Side-chain replacements in a nanobody against a DUF2442 protein

The target is a bacterial DUF2442 domain-containing protein.

Target sequence: MFTEVVKAEYAGGYRVRLWFNDHVEKTVDLENSLRGKVFEPLKNPELFKRFSVKFNTIEWENGADFAPEYLYALPVAD

Starting nanobody, numbered sequentially rather than by an antibody scheme: QVQLQESGGGLVQAGGSLRLSCAASGNISSFHSRGWYRQAPGKEREFVAAIHFDGGAIYADSVKGRFTISRDNAKNTVYLQMNSLKPEDTAVYYCASDSWRYWGQGTQVTVSS

Predicted complex (target, then binder):
């Protein structure tokens, strides 16, 4: 079974609440994931909030995405 | 139209190494993540590795420490370096892009004991 994000909601700071196709629900903190050319602009909170679920994962307006398996493997944030 | 083409598969003895390549062409976003999946006979296709534009990578537990994914963004190409190969690594390896919307045709890897 492929890992798929089915829903995502902003959860404050750089946190996102994720729902996966296996019914796992967890909040992850992406602060340490926002590195490099395409992710650095997302440190602006207003841009960070502008994500959507596309192609079974989250994607931002500038085209940055994360592999669903990466998001699934992140630790749960408090 | 996006096209993904794998190469580098073949027959190798256990303990050996192979390097797979996946060249992407067409109207593909270079910023999207790329990945490798594999399918052994009689099994479901399973995740092997993925890499983000900025080089962050994630691996299935079964290949950690043995396989390395990398990408050359200028060539729009992703690589899978497979070391310490085992017979259970025998599978067709598929390259994928855009949260696995686009798939290559696959390349056979066979690891003999």
């Amino acid at each position: 079974m492929f890992t798929e994000v089915v829903k995502a909601e902003y959860a404050g700071g750089y946190r996102v609440r994720l729902w996966f196709n296996d019914h796992v629900e967890k909040t992850v903190d992406l602060e340490n994931s926002l590195r490099g050319k395409v992710f650095e602009p997302l440190k602006n909170p207003e841009l960070f909030k502008r994500f959507s679920v596309k192609f079974n994962t989250i994607e931002w307006e500038n085209g940055a995405d994360f592999a669903p398996e990466y998001l699934y493997a992140l630790p749960v944030a408090d | 139209q996006v096209q993904l083409q794998e190469s580098g598969g073949g027959l190798v003895q256990a303990g050996g190494s192979l390097r797979l390549s996946c060249a992407a062409s067409g109207n593909i976003s270079s910023f999207h993540s790329r990945g490798w999946y594999r399918q052994a006979p009689g099994k479901e296709r399973e995740f092997v590795a993925a890499i983000h534009f900025d080089g962050g990578a994630i691996y299935a537990d079964s290949v950690k420490g043995r396989f390395t994914i990398s990408r050359d963004n200028a060539k729009n190409t992703v690589y899978l370096q497979m070391n310490s190969l085992k017979p259970e690594d025998t599978a067709v390896y598929y390259c994928a892009s855009d949260s696995w919307r686009y798939w290559g045709q696959g390349t056979q890897v066979t690891v003999s004991s």

Every structure here, and every gain, loss or tie, is a computational estimate rather than a measurement.

The first candidate combined Asp54 to Gly in CDR2 with Trp100 to Arg in CDR3, and the pair was predicted to strengthen the interaction. Gly54 gave up most of the aspartate's contact with the target's Arg35 to Phe39 stretch. Trp100 had lain against target Ala67, Pro68 and Glu69, hydrogen-bonding to the last; arginine formed a salt bridge with Glu69, bonded to the Thr3 backbone and touched Phe2. The charge pairing plausibly helped, though neither replacement was tested alone. This candidate became the reference.

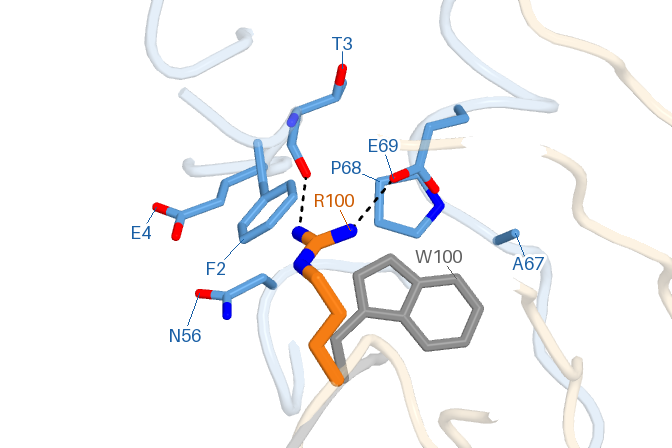
Trp100 to Arg near target Phe2, Thr3 and Glu69, with the old side chain gray, the new one orange and target residues blue. In every panel, a dashed line is a polar contact in that particular model; the discussion ignores those that don't recur across predictions.

For Arg101 to Trp, in CDR3, the computed verdict was no appreciable effect. Both side chains rested on target Phe55, and the aromatic ring found no additional partner. The reference kept arginine.

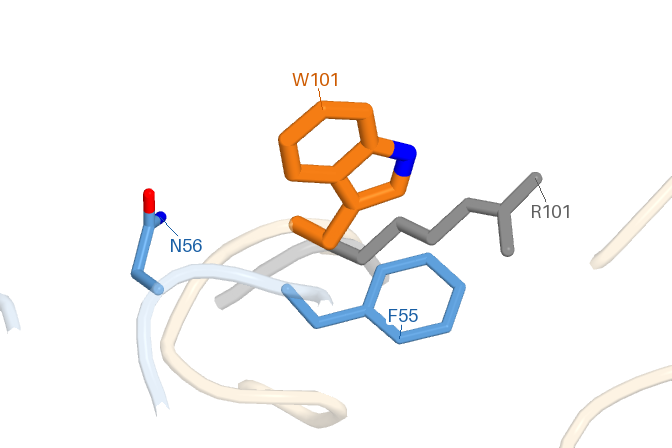
Arg101 to Trp beside target Phe55 and Asn56.

Introducing Ser99 to Phe into CDR3 lowered the predicted affinity. Serine had touched target Pro68 and hydrogen-bonded to the Phe55 backbone. The ring reached further, across Phe55, Thr57 and Asp65 through Pro68, but lost that bond. A small polar residue apparently suited the spot better, and serine stayed.

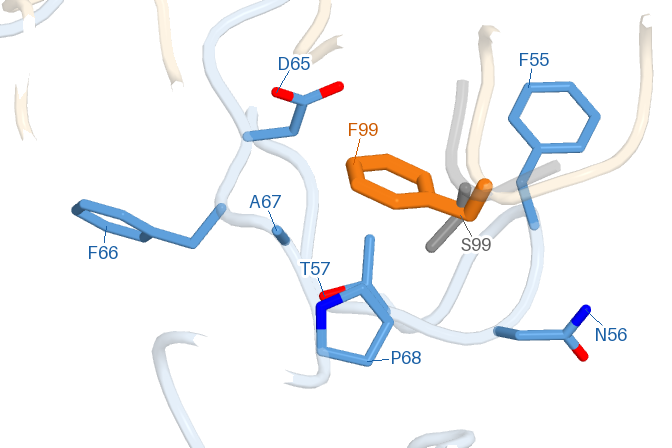
Ser99 to Phe among target Phe55, Thr57 and Asp65 through Pro68.

The candidate carrying Phe31 to Pro in CDR1 and Arg100 to Pro came out as affinity-lowering in the model. Pro31 kept contact with target Val38 and added Gly63 and Ala64. Pro100 still touched Phe2 but lost the Glu69 salt bridge and Thr3 bond, while the binder's Ser99 lost its bond to Phe55. Those losses or proline's backbone constraints could be responsible, and neither replacement was kept.

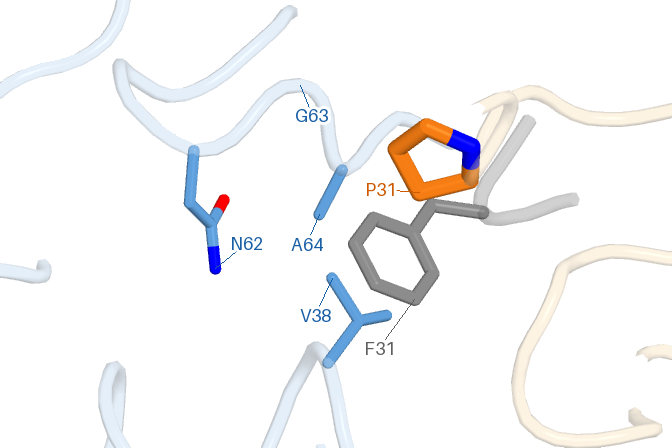
Phe31 to Pro near target Val38, Gly63 and Ala64.

Following Ser33 to Leu, in CDR1, the complex showed severely impaired predicted binding. Serine had bonded to target Asp65 through both backbone and side chain, and also to the Ala67 backbone. Leucine held no stable contact, and the binder's Phe31, His32 and Ser99 lost contacts too. This suggested that an anchor had come loose, and the replacement was dropped.

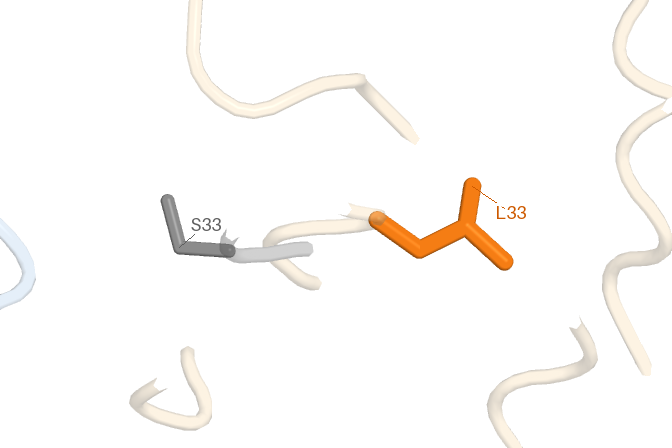
Ser33 to Leu, with the old binder overlaid on the new pose and no target residue near enough to draw.

Ile58 to Val, in CDR2, strengthened the modelled interaction. Isoleucine had touched Glu69, Tyr70 and Ala73 on a target helix; valine, one carbon smaller, let go of Ala73 alone. The contacts did not explain the gain, but this candidate became the reference.

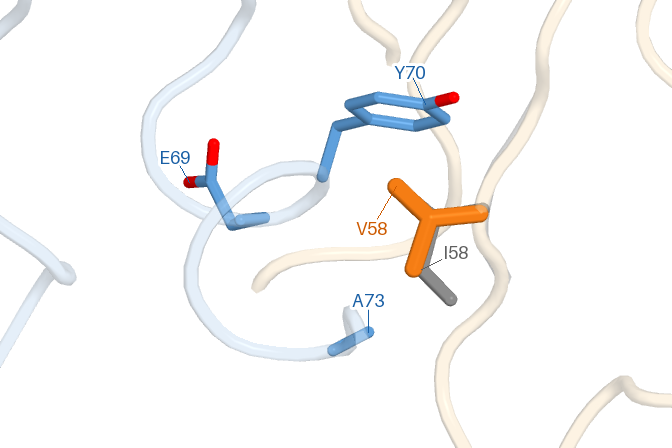
Ile58 to Val against target Glu69, Tyr70 and Ala73.

For Ser33 to Trp, the prediction was roughly neutral. Tryptophan gave up serine's side-chain hydrogen bonds but, unlike leucine, preserved the backbone bond to target Asp65 and lay along Asp65 through Pro68. The binder's His52 also regained a bond to the Ala67 backbone. These contacts may have offset the loss, so size alone did not seem to rule a residue out here. The reference retained serine.

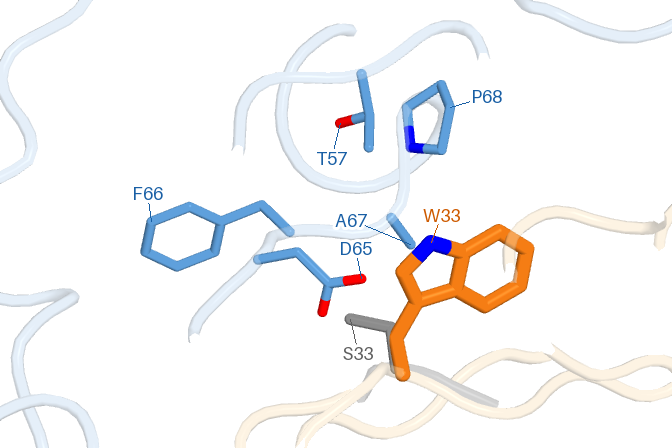
Ser33 to Trp alongside target Asp65, Phe66, Ala67 and Pro68.

Introducing Phe31 to Gln left the predicted affinity about where it was. Phenylalanine had touched target Lys37 and Val38, and glutamine kept only Val38. The ring therefore seemed dispensable, although the reference did not change.

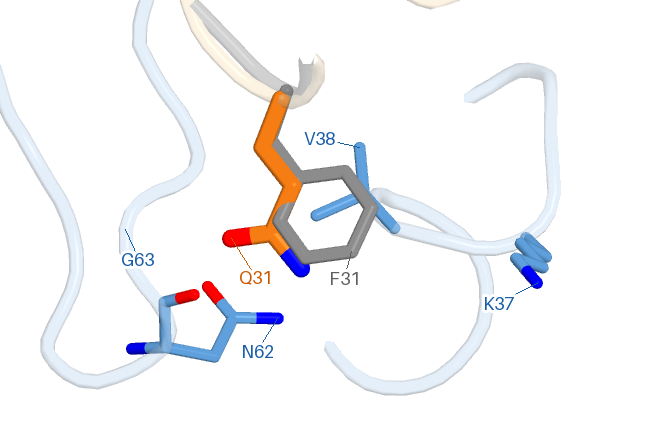
Phe31 to Gln near target Lys37 and Val38.

Ser33 to Ala together with Ser99 to Asp was computed to be affinity-lowering. Ala33 kept the backbone bond to target Asp65 but lacked serine's hydroxyl, and Asp99 touched Phe55 without bonding to its backbone. The binder's Tyr37 lost its bond to Glu69, and its Asp98 sat close to the like-charged Asp65. Lost bonds and repulsion may both have contributed, but the replacements could not be judged separately. Both were discarded.

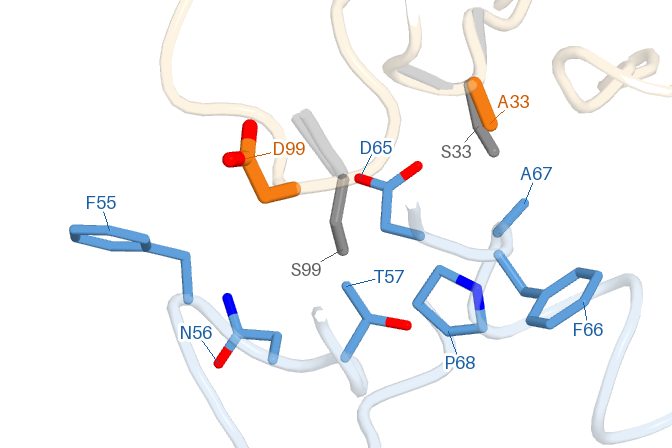
Ser33 to Ala and Ser99 to Asp near target Phe55, Asp65, Ala67 and Pro68.

Following Phe31 to Asp, modelled binding was impaired. Like glutamine, aspartate kept target Val38 and lost Lys37, but this time the binder's Ser33 also lost its bond to the Ala67 backbone. Since neutral glutamine was tolerated, a negative charge on a loop facing target Asp65 may have been the problem. Phenylalanine stayed.

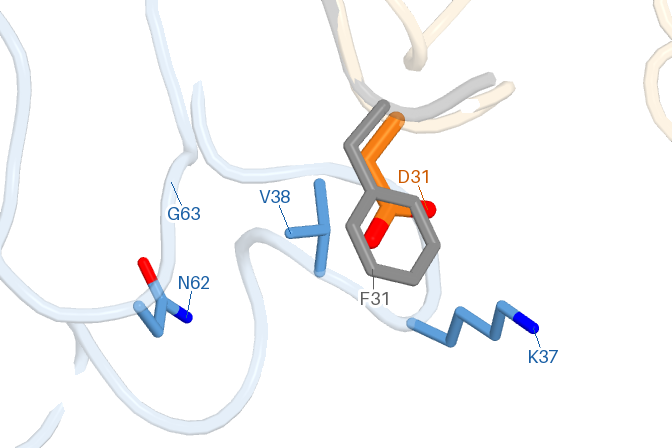
Phe31 to Asp near target Lys37, Val38 and Gly63.

His32 to Tyr, in CDR1, weakened the predicted interaction. Histidine had bonded to the target's Gly63 backbone and rested against Asp65, whereas tyrosine only grazed them. The binder's Ser33 again lost its Ala67 bond, and its Asp98 approached Asp65. The larger ring seemed a poor fit for this polar patch and was not kept.

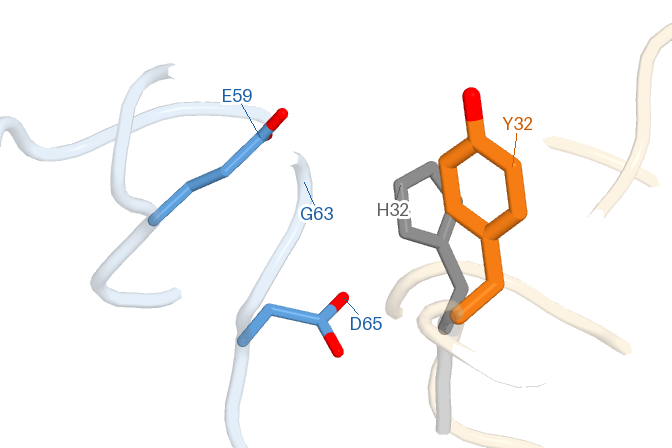
His32 to Tyr near target Glu59, Gly63 and Asp65.

For Gly56 to Ser, in CDR2, the computed effect was unfavorable. Glycine had only brushed target Tyr70, and serine made fuller contact, which did not account for the decline. The loop may need glycine's backbone freedom. The reference stood.

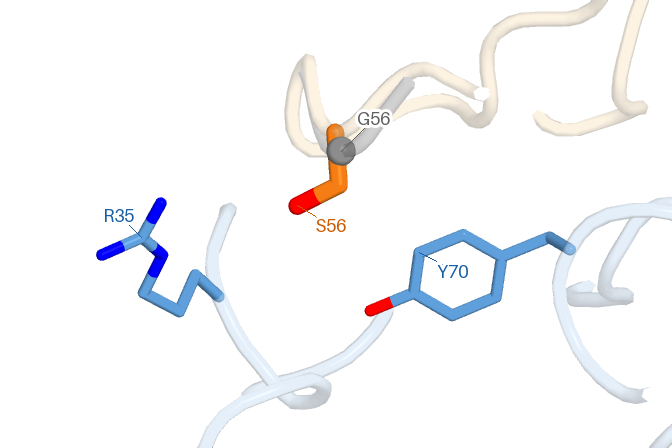
Gly56 to Ser near target Arg35 and Tyr70.

Introducing His52 to Gln into CDR2 raised the predicted affinity. Glutamine kept histidine's contacts with target Phe66 and Tyr70 and added a hydrogen bond to the Ala67 backbone. Histidine had made that bond in only some models, so the flexible amide may have reached it more easily. This candidate became the reference.

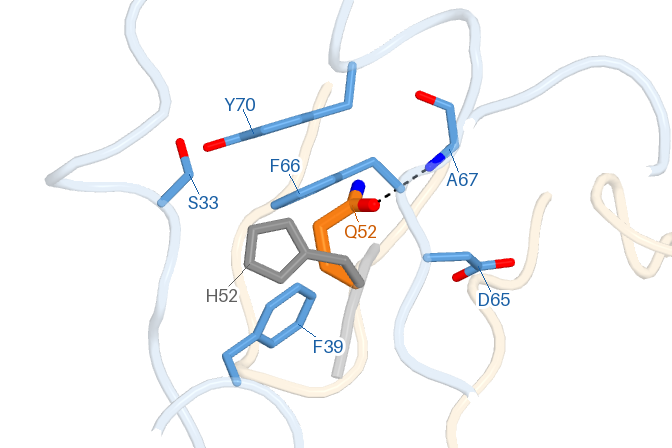
His52 to Gln among target Phe66, Ala67 and Tyr70.

The Arg100 to Gly candidate was predicted to be affinity-lowering. In the new reference's model, Arg100 had no persistent target contact, and neither did glycine, so contacts offered no explanation. Losing a positive charge near an acidic surface, or loosening the loop, might have mattered. Arginine stayed.

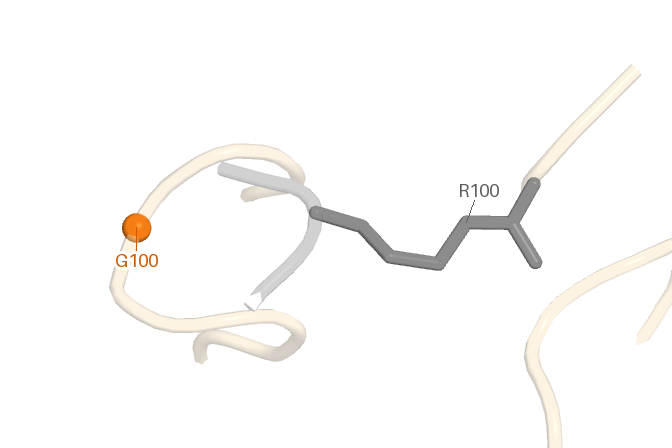
Arg100 to Gly, with the old binder overlaid on the new pose and no target residue within drawing range.

Following Ser99 to Tyr, computed binding was greatly impaired. Serine only skimmed target Phe55 and Thr57 in this reference, while tyrosine pressed against both and Pro68. As with phenylalanine, broader contact came with a poorer result, hinting at limited room. Tyrosine was dropped.

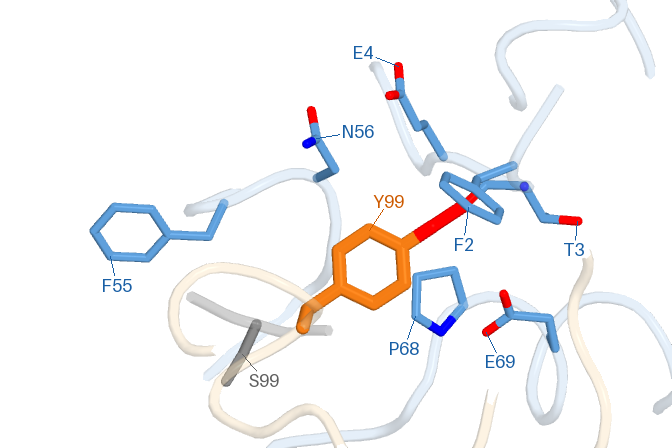
Ser99 to Tyr near target Phe55, Asn56 and Pro68.

Arg100 to Asn paired with Arg101 to Lys weakened the modelled interaction. Neither arginine had a stable contact in the reference; Asn100 grazed target Phe2 and Lys101 rested on Phe55. The contacts left the decline unexplained, although the pair did remove a positive charge. Both arginines were retained.

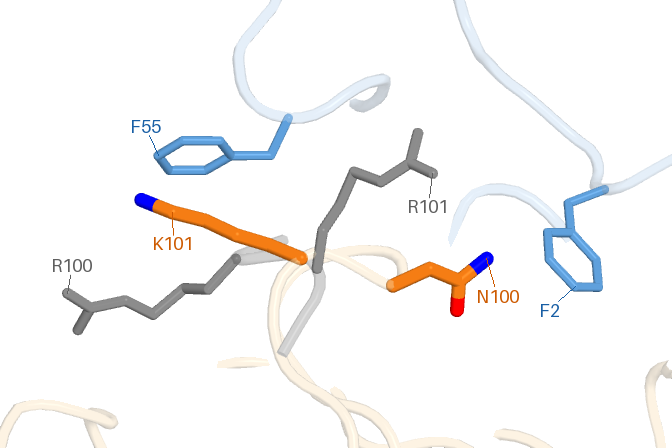
Arg100 to Asn and Arg101 to Lys near target Phe2 and Phe55, with the old binder overlaid on the new pose.

For Ser99 to Leu, the prediction was unfavorable. Leucine replaced serine's light touch with contacts to target Phe55, Asn56, Thr57 and Pro68. The difficulty at this position thus appeared to extend beyond aromatic rings to greasy bulk generally, and serine remained.

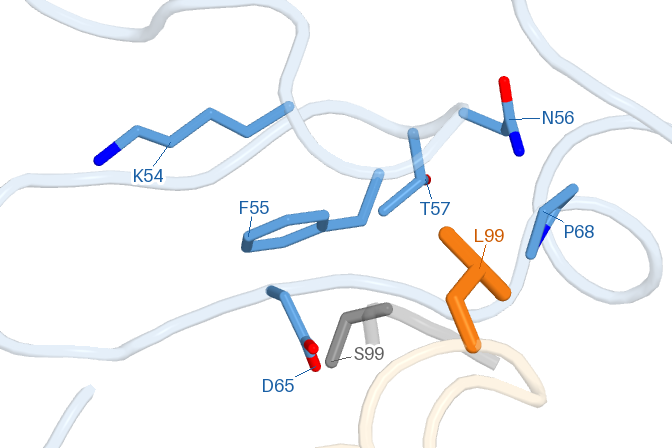
Ser99 to Leu beside target Phe55 through Thr57 and Pro68.

Introducing His32 to Lys raised the predicted affinity. In this reference histidine only rested against target Asp65. Lysine kept that contact, bonded to the Gly63 backbone and formed a salt bridge with Glu59, while the binder's Ser99 settled against Thr57. A long, flexible, positive side chain apparently suited this acidic patch as tyrosine had not, and the replacement was kept.

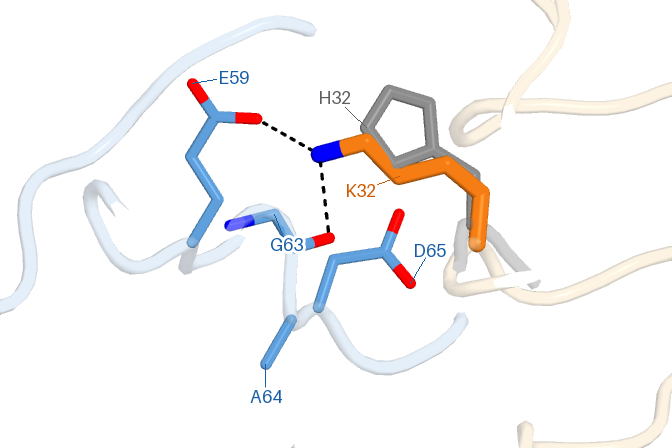
His32 to Lys among target Glu59, Gly63 and Asp65.

That candidate was the best overall, predicted to bind far better than the start and with a confidently modelled interface. It carried His32 to Lys, His52 to Gln, Asp54 to Gly, Ile58 to Val and Trp100 to Arg.

Final sequence: QVQLQESGGGLVQAGGSLRLSCAASGNISSFKSRGWYRQAPGKEREFVAAIQFGGGAVYADSVKGRFTISRDNAKNTVYLQMNSLKPEDTAVYYCASDSRRYWGQGTQVTVSS

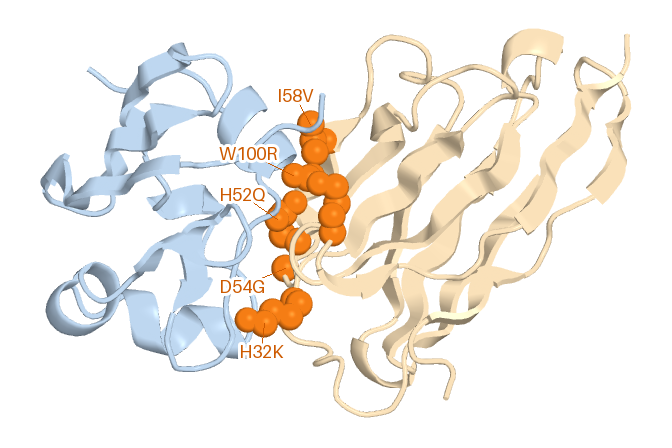
The final complex, with the target pale blue, the binder pale orange and side chains that differ from the start as orange spheres.

The predictions favor a binder that meets this target's acidic residues with positive charge and its exposed backbone with hydrogen bonds. In the final model, the binder's Lys32 paired with Glu59, and its Arg100 with Glu69, a bridge not seen in every model. Binder Ser33 held Asp65 and Ala67, Gln52 also bonded to Ala67, and Ser99 bonded to Phe55. Around them, binder Phe31 and Phe53 covered target Val38, Val58 met Tyr70, and the framework's Tyr37, Arg45, Phe47 and Trp103 lay against Phe2 or Glu69.

The models also favor keeping binder positions 56, 58 and 99 small, and they tolerate glutamine at 31 and tryptophan at 33 or 101. They argue against bulk at 99, leucine at 33, tyrosine at 32, aspartate at 31 and giving up arginine at 100. Against this target, extra contact alone was a poor guide to predicted binding.